A glycine, with no side chain to cover its backbone, sits between a threonine and a proline in a loop of the target, a PAAR repeat-containing protein from Massilia. The binder is a nanobody modelled against this loop and the neighbouring surface.

Target sequence: MRRHHITLGARTTADGVVTSASSAMSIDGARIALEGDEVSCHGCGATGAIVCTGPRTPERHDGRLVALENDLCACNCATPPRLLPIQRVRYQTVAQDAA

Starting nanobody: EVQLLESGGGEVQPGGSLRLSCAASGFTLSGHLNSWYRQAPGKQREWVSTIFTFGITAYAESVKGRFTISRDNAKNTLYLQMSSLRAEDTAVYYCAAADPPLTDYTYNWAQILKYWGQGTLVTVKP

This is the structural model for those sequences.
């Protein structure tokens, strides 16, 4: 399956917005977000942070994993919101499940 | 047996400081992400802070600049240094840990943060 890179300004399933992107890399003028970058979560009204989960190639910038589609927002929502990409150019192809 | 055991809670005056500890046994904290959560009476459990495998830290806005998460790998212990405490910080504080690698596609807190402590009460007097 494809997991697109998350950039500054990406949304979440709880109407959140990625508000920091600590990498030096950009896609279409938006910086790539990393593990621990901030998310403003409108679903619960709190600031959260990106938690990297699920299968990936462990691409890192300054020791931090690159955030991907369906990575999570650690915040006050009962179910962690998932990150949604705003670009479709760059992605990783990852395993769906191990047999 | 896997356990997380919090300690260091107690009563404190406004503006005071406490350091919470979370000792882990049966697994190693340093290869994982570790978090603090808190739950005040009548409220939902709230995320406080996370330390990641490479030492990167993140904080909820309500505690940023006042709380510091850290980990002592030699003691397999997670800490939360709390300062400038306020009445609204009164809660039971829980430590929690994921079990890397996080390769599961499941997306709820119980499946991501597999290990939880029993909690330690922090009371900031009015």
């Amino acid at each position: 399956m494809r997991r697109h890179h998350i950039t500054l300004g990406a949304r979440t399933t709880a109407d959140g917005v990625v508000t920091s992107a600590s990498s030096a890399m950009s896609i279409d003028g938006a910086r790539i977000a990393l593990e621990g970058d901030e998310v403003s979560c409108h679903g619960c009204g709190a600031t959260g942070a990106i938690v990297c989960t699920g299968p990936r190639t462990p691409e890192r910038h300054d020791g931090r994993l690159v955030a991907l589609e369906n990575d999570l927002c650690a915040c006050n929502c009962a179910t962690p919101p998932r990150l949604l990409p705003i670009q479709r150019v760059r992605y990783q192809t990852v395993a769906q499940d191990a047999a | 047996e896997v356990q997380l055991l919090e300690s260091g809670g107690g009563e404190v005056q406004p503006g005071g400081s406490l350091r919470l500890s979370c000792a882990a046994s049966g697994f190693t904290l340093s290869g994982h992400l570790n978090s603090w959560y808190r739950q005040a009476p009548g409220k939902q459990r709230e995320w406080v802070s996370t330390i990641f495998t490479f030492g990167i830290t993140a904080y909820a806005e309500s505690v940023k600049g006042r709380f510091t998460i850290s980990r002592d790998n030699a003691k397999n212990t997670l800490y939360l240094q709390m300062s400038s405490l306020r009445a609204e910080d009164t809660a039971v504080y829980y430590c929690a840990a994921a079990d890397p690698p996080l390769t599961d596609y499941t997306y709820n807190w119980a499946q991501i943060l597999k290990y939880w402590g029993q909690g330690t009460l922090v009371t900031v007097k009015p």

All structures and outcomes here are computed, and none has been checked by experiment. Numbering runs sequentially along each chain and follows no antibody scheme. Every change is made to the binder, and the parent is the best design so far.

## Trial 1

Does Phe52→Asn/Tyr105→Val/Asn108→Phe compromise recognition of the target?

Prediction: Yes, recognition is severely compromised, and the starting design remains the parent. In the parent, Phe52 of CDR2 lies against target Glu35, Gly36, Ile50 and Val51. In CDR3, Tyr105 meets target Met1, Pro55 and the C-terminal tail, while Asn108 grazes target Pro80. The variant cannot be placed reliably. Lost aromatic packing is a plausible cause, but this trial cannot apportion blame.

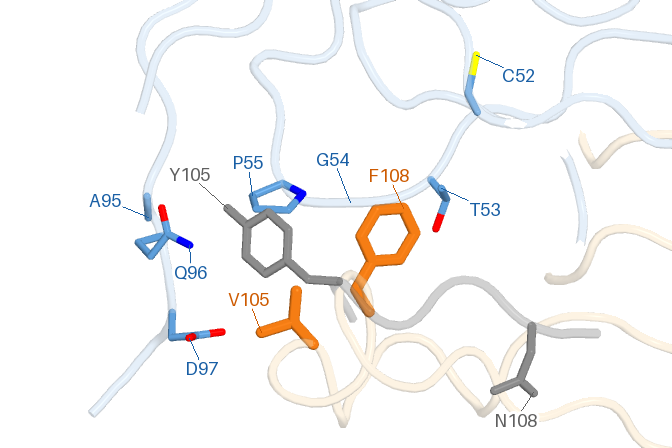
Tyr105→Val/Asn108→Phe overlaid on the parent's pose, with old side chains gray, new ones orange, and target residues, including Pro55 and Asp97, blue. Each close-up shows one of several predicted models, with close polar atoms joined by dashes; the text follows the consensus of the predictions, so the two can differ.

## Trial 2

Does Leu102→Lys/Trp109→Met strengthen binding to the target?

Prediction: No, binding is expected to weaken, so the parent stays. In its CDR3, the Leu102 backbone hydrogen-bonds to target Thr53 and Gly54. Trp109 rests on target Ala74 and Pro80 and bonds to the backbone of target Cys77. The variant has no dependable pose. Methionine lacks tryptophan's broad ring and NH donor, which may matter, though the lysine could also be responsible.

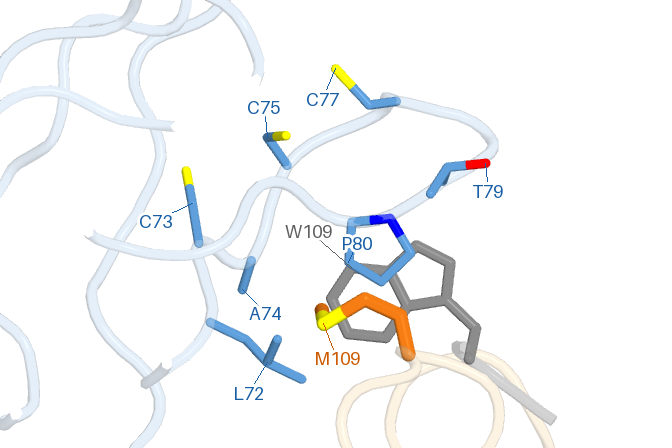
Trp109→Met beside target Ala74, Cys77 and Pro80.

## Trial 3

What does Tyr107→Asp/Gln111→Glu do to target engagement?

Prediction: Engagement is probably weaker, and neither change is kept. Tyr107 in CDR3 leans on target Leu72 and Arg82, whereas Gln111 makes no steady contact. The pair removes a ring and adds negative charge to an already acidic loop, but with the variant's placement uncertain, the contacts cannot say which matters.

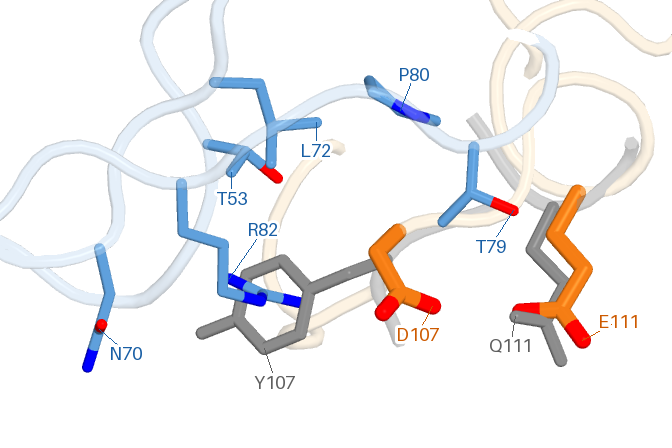
Tyr107→Asp/Gln111→Glu with target Leu72, Pro80 and Arg82.

## Trial 4

Does Leu102→Ile compromise recognition of the target?

Prediction: Yes, modelled recognition suffers, and leucine stays. The parent uses this residue's backbone to bond to target Thr53 and Gly54, and the variant finds no convincing pose. Isoleucine is as hydrophobic as leucine but branches closer to the main chain, so it may disfavor the loop shape those bonds require.

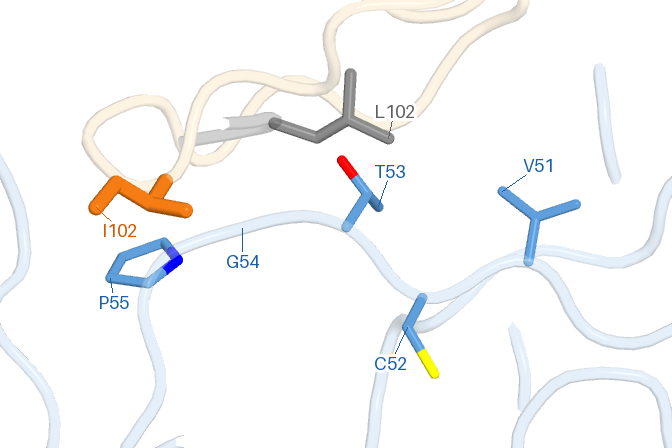
Leu102→Ile overlaid on the parent's pose, near target Thr53 and Gly54.

## Trial 5

Does Phe52→Glu/Ile56→Glu/Tyr105→Arg strengthen binding to the target?

Prediction: No, predicted binding is far weaker, and the changes are dropped. Charges replace side chains that pack in the parent: Phe52 beside target Glu35 and Ile50, Ile56 of CDR2 against target Arg64, and Tyr105 over target Pro55. No reliable complex emerges. Repulsion between the new Glu52 and target Glu35 is one possible cause among several.

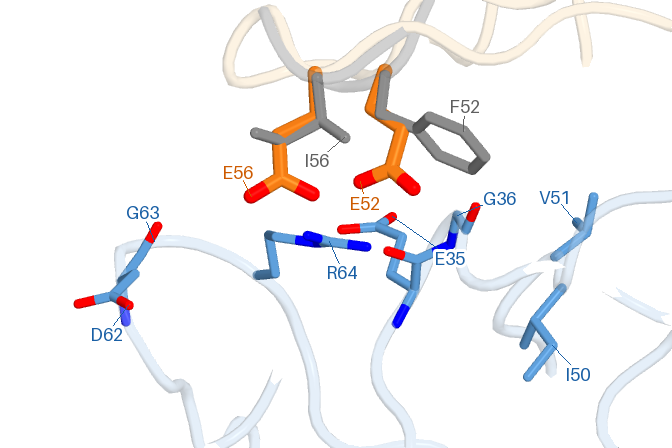
Phe52→Glu/Ile56→Glu overlaid on the parent's pose, with target Glu35, Ile50 and Arg64.

## Trial 6

What follows from Phe54→Leu for target engagement?

Prediction: Probably no change in engagement, so the parent stands. Phe54 in CDR2 touches target Arg60 and Gly63, and leucine keeps only the glycine contact. The ring's reach to the arginine therefore seems to bring little net benefit.

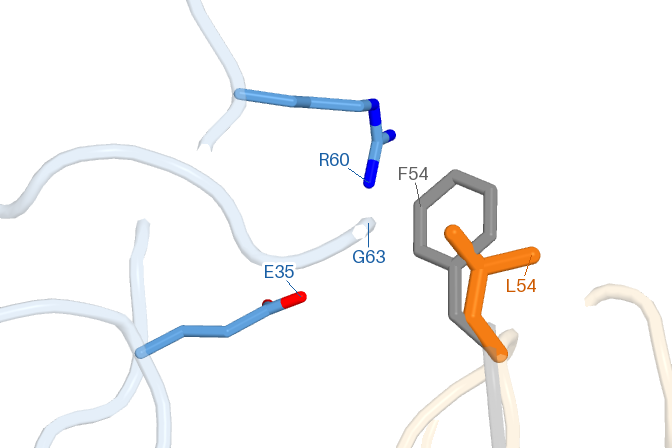
Phe54→Leu with target Glu35, Arg60 and Gly63.

## Trial 7

Does Phe52→Asn alone compromise recognition of the target?

Prediction: Yes, computed recognition is much poorer, and phenylalanine is retained. Its ring covers target Glu35, Gly36, Ile50 and Val51, while the asparagine variant cannot be positioned with confidence. A small polar amide is presumably a poor cover for a glycine and its aliphatic neighbours. This change alone could account for Trial 1, although that does not clear the others made there.

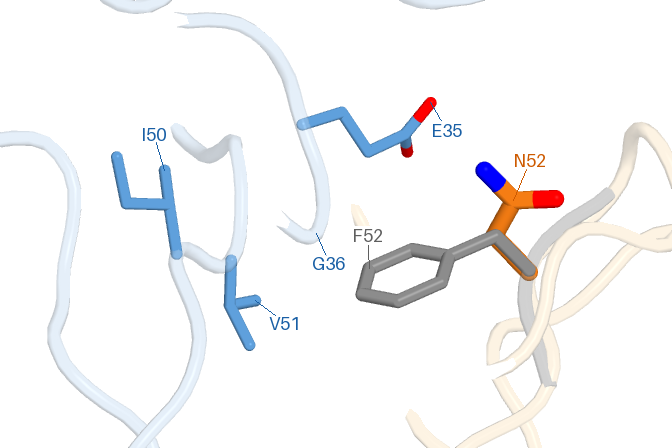
Phe52→Asn overlaid on the parent's pose, against target Glu35, Gly36, Ile50 and Val51.

## Trial 8

Does Tyr107→Val/Ile112→Tyr strengthen binding to the target?

Prediction: No, binding is expected to be far weaker, and the parent is unchanged. Both original CDR3 side chains lie against target Leu72. The variant shrinks one and enlarges the other, and yields no trustworthy pose. Tyrosine may be too bulky at position 112, or valine may distort the loop, but their effects are not separated.

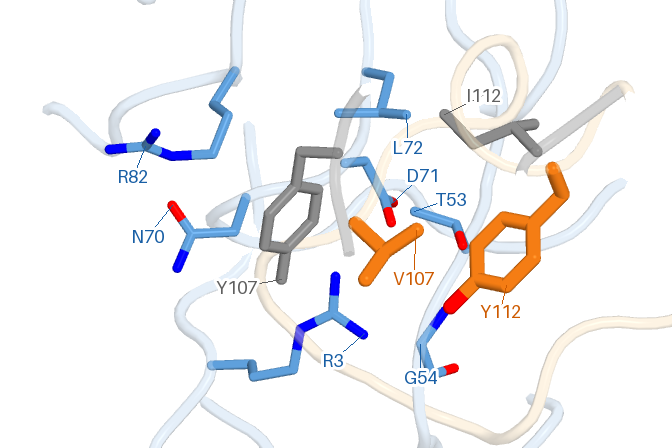
Tyr107→Val/Ile112→Tyr overlaid on the parent's pose, near target Thr53, Leu72 and Arg82.

## Trial 9

How does Tyr105→Phe affect target engagement?

Prediction: Engagement is probably unchanged, and tyrosine stays. Removing the hydroxyl costs a hydrogen bond to the backbone of target Ala95, and contact with target Gln96 and Asp97 also goes. The ring still meets target Met1 and Pro55 and now reaches Arg3 and Gly54. The tail contacts appear dispensable, or else the new ones compensate.

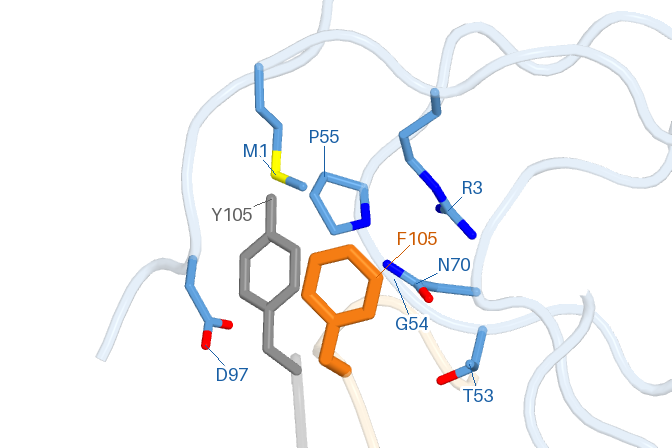
Tyr105→Phe among target Met1, Arg3, Gly54 and Pro55.

## Trial 10

Does Tyr107→Leu compromise recognition of the target?

Prediction: No, recognition looks unaffected, and the parent is kept. Leucine trades the tyrosine's contacts with target Leu72 and Arg82 for packing against target Thr53. Meanwhile, the backbone bond to target Gly54 passes from binder Leu102 to Pro101. CDR3 seems able to adjust to losing this ring.

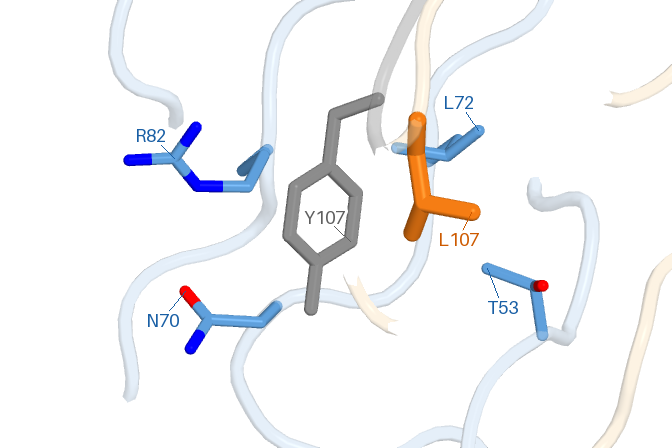
Tyr107→Leu with target Thr53, Leu72 and Arg82.

## Trial 11

Does Tyr107→Asp alone strengthen binding to the target?

Prediction: No, predicted binding stays about the same, and the change is not adopted. Aspartate forms a salt bridge with target Arg82, which may offset the lost ring packing. The setback in Trial 3 thus implicates Gln111→Glu, alone or in combination. Tolerance at position 107 also casts suspicion on Ile112→Tyr in Trial 8, without proving the case.

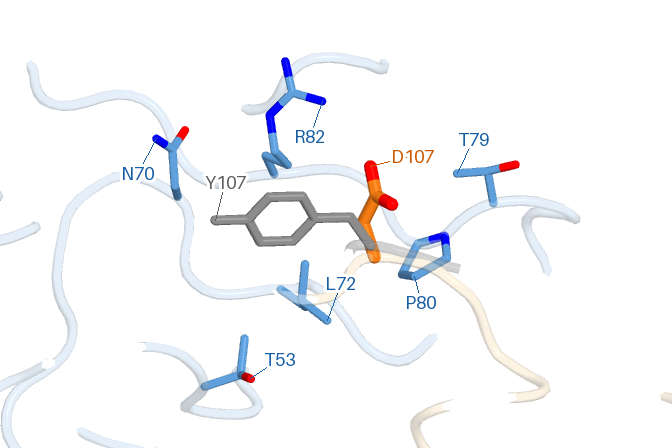
Tyr107→Asp near target Leu72 and Arg82.

## Trial 12

What is the consequence of Phe54→Ser for target engagement?

Prediction: Probably stronger engagement, and this variant becomes the parent. Serine gives up the ring's packing against target Arg60 and Gly63 and only brushes target Glu35, Gly63 and Arg64. The contacts do not explain the gain. Since leucine makes no difference, a small polar residue may simply suit these charged surroundings better than either hydrophobic one.

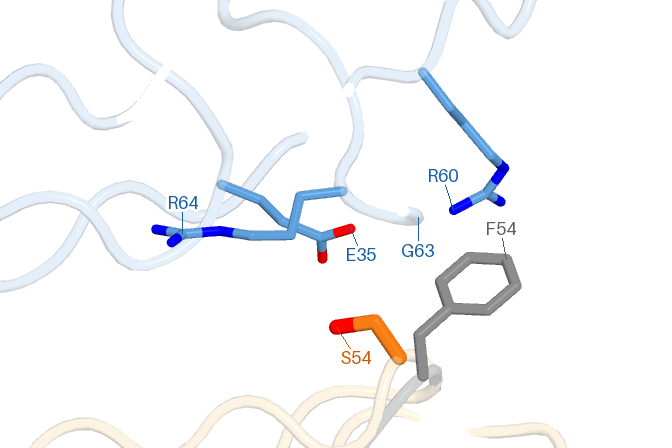
Phe54→Ser amid target Glu35, Arg60, Gly63 and Arg64.

## Trial 13

Does Asp104→Ser compromise recognition of the target?

Prediction: No, modelled recognition holds steady, and the parent keeps aspartate. This CDR3 residue loses its backbone bond to target Gly54, leaving serine in glancing contact with that loop. Elsewhere, binder Glu61 in the framework gains packing and a hydrogen bond with target Thr47, perhaps balancing the loss.

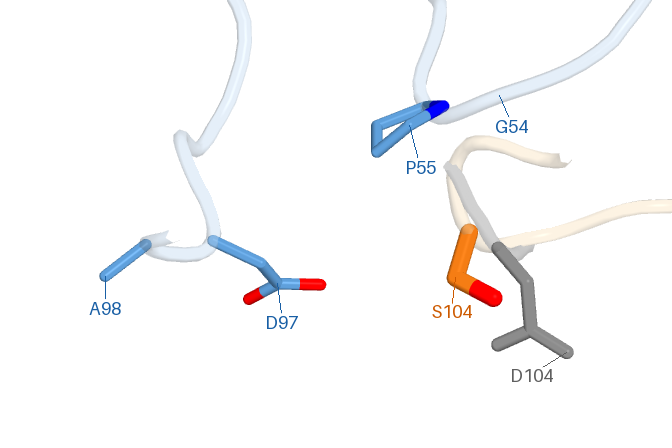
Asp104→Ser beside target Gly54, Pro55 and Asp97.

## Trial 14

Does Trp109→Tyr strengthen binding to the target?

Prediction: No, computed binding weakens, so tryptophan stays. Tyrosine still rests on target Ala74 and Pro80 but loses target Cys73, and its hydrogen bond goes to the backbone of target Cys75 instead of Cys77. Binder Tyr105 also loses touch with target Asp97. This cysteine-rich patch apparently prefers the indole's larger surface and the position of its donor.

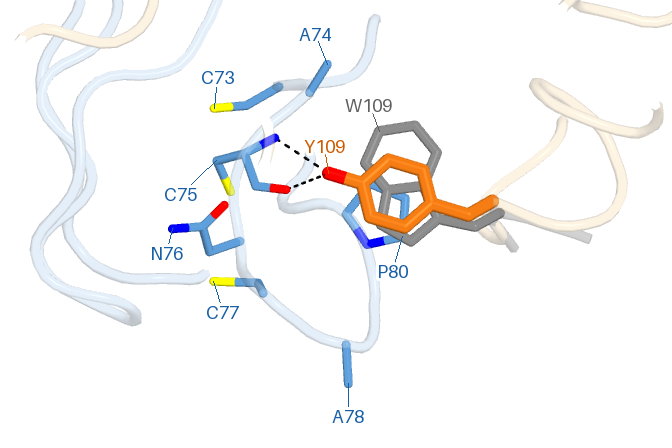
Trp109→Tyr with target Cys73, Ala74, Cys75, Cys77 and Pro80.

## Trial 15

What does Ile112→Leu mean for target engagement?

Prediction: Engagement is probably stronger, and Leu112 joins Ser54 in the parent. The side chain switches from target Leu72 to Val51 on another strand. Binder Thr106 now settles against target Thr53 and Leu72, and binder Tyr107 hydrogen-bonds to target Asp97. Moving a branch while keeping the same volume may let CDR3 seat more closely.

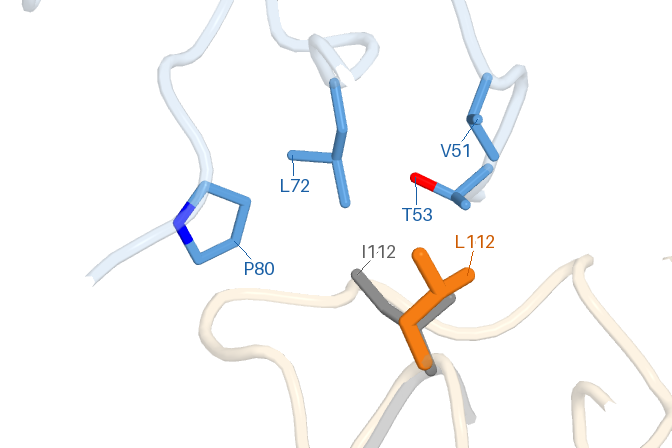
Ile112→Leu near target Val51, Thr53 and Leu72.

## Trial 16

Does Thr103→Tyr/Asn108→Thr compromise recognition of the target?

Prediction: No, predicted recognition improves, and both CDR3 changes carry forward. Thr103 only skims target Gly54 and Pro55, whereas tyrosine lies against target Arg56, a common pairing of ring and arginine. Position 108 grazes target Pro80 before and after. The new packing is a possible explanation, but neither change is tested alone.

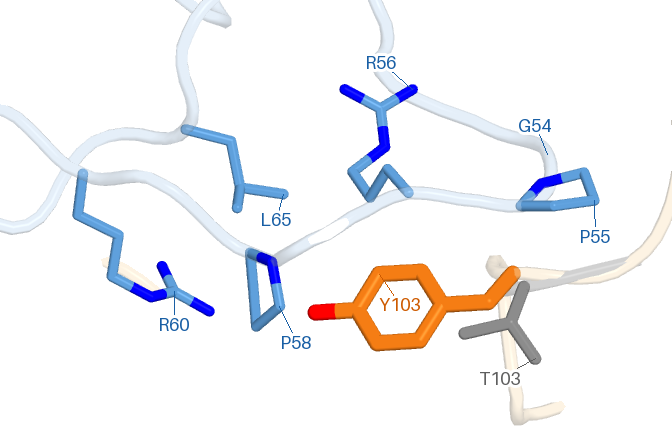
Thr103→Tyr with target Gly54, Pro55 and Arg56.

## Trial 17

Does Ile56→Tyr/Pro101→Asp/Tyr103→Thr strengthen binding to the target?

Prediction: Yes, binding is expected to strengthen, and this variant becomes the parent. Tyr56 keeps the contact with target Arg64 and extends to target Gly36. In CDR3, Pro101 has no steady contact, but Asp101 forms a backbone bond with target Gly54, perhaps because removing proline frees the main chain. Binder Leu102 also gains packing against target Thr53.

Against these gains, restoring Thr103 gives up target Arg56, binder Phe52 leaves target Ile50 and Val51, and binder Ser54 loses a hydrogen bond it has by now formed with target Glu35. The credit belongs to the combination.

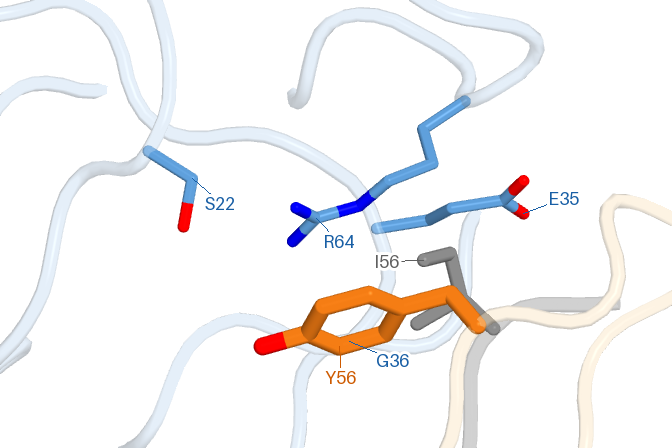
Ile56→Tyr beside target Glu35, Gly36 and Arg64.

## Trial 18

How does target engagement respond to Tyr59→Ile/Asp104→Arg/Tyr105→Phe?

Prediction: Probably no change, so the parent stands. Position 59 in CDR2 only brushes target Thr47 either way. Arg104 turns a light touch into a backbone bond with target Gly54 and packing against target Asp97. Phe105 keeps target Pro55 and adds Met1, Arg3, Gly54 and Asn70, while its backbone bonds to target Asp97. The contacts do not explain why this richer interface brings no gain.

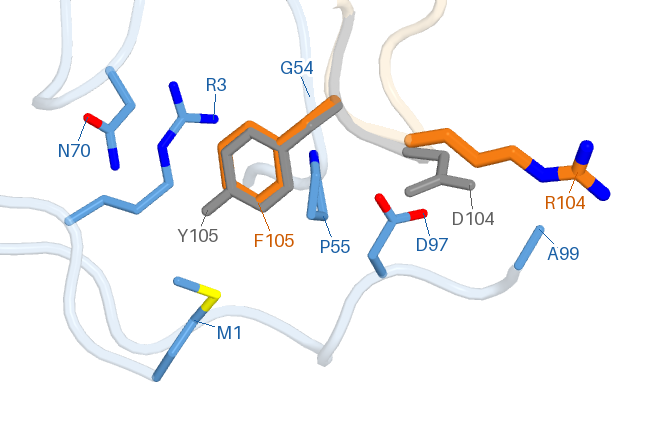
Asp104→Arg/Tyr105→Phe among target Met1, Arg3, Gly54, Pro55 and Asp97.

## What this target wants

The best design overall comes from Trial 17. It carries Phe54→Ser/Ile56→Tyr/Pro101→Asp/Asn108→Thr/Ile112→Leu, has a confidently modelled interface, and is predicted to engage the target far better than the start.

Final sequence: EVQLLESGGGEVQPGGSLRLSCAASGFTLSGHLNSWYRQAPGKQREWVSTIFTSGYTAYAESVKGRFTISRDNAKNTLYLQMSSLRAEDTAVYYCAAADPDLTDYTYTWAQLLKYWGQGTLVTVKP

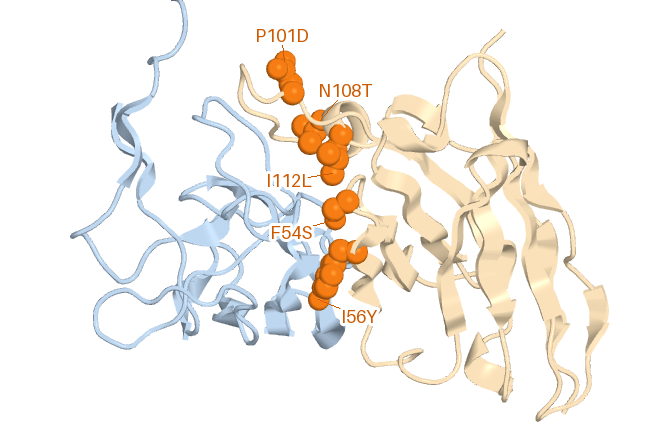
The whole final complex, with the target pale blue, the binder pale orange, and side chains that differ from the start as orange spheres.

The predictions favor phenylalanine at binder position 52, over target Glu35 and Gly36, and tryptophan at 109, lying on target Ala74 and Pro80 and bonding to the loop backbone between them. They prefer leucine to isoleucine both at 102, against target Thr53 and Leu65, and at 112, against target Val51. A small polar serine suits position 54.

Binder Tyr56 beside target Arg64, binder Asp101 with its backbone paired to target Gly54, and binder Thr108 are supported only as parts of combinations. The framework also contributes contacts: Trp47 covers target Thr47 to Ala49 and Cys75, Glu46 meets target Asn76, and Lys64 forms a salt bridge with target Glu38. These binder positions are never varied, so their preferences are unknown.

Binder positions 104, 105 and 107 tolerate the single changes tried. The predictions argue against a small polar residue at 52, isoleucine at 102 and a smaller ring at 109. Less certainly, because the evidence comes from combined changes, they also disfavor glutamate at 52 or 111 and a bulky aromatic at 112.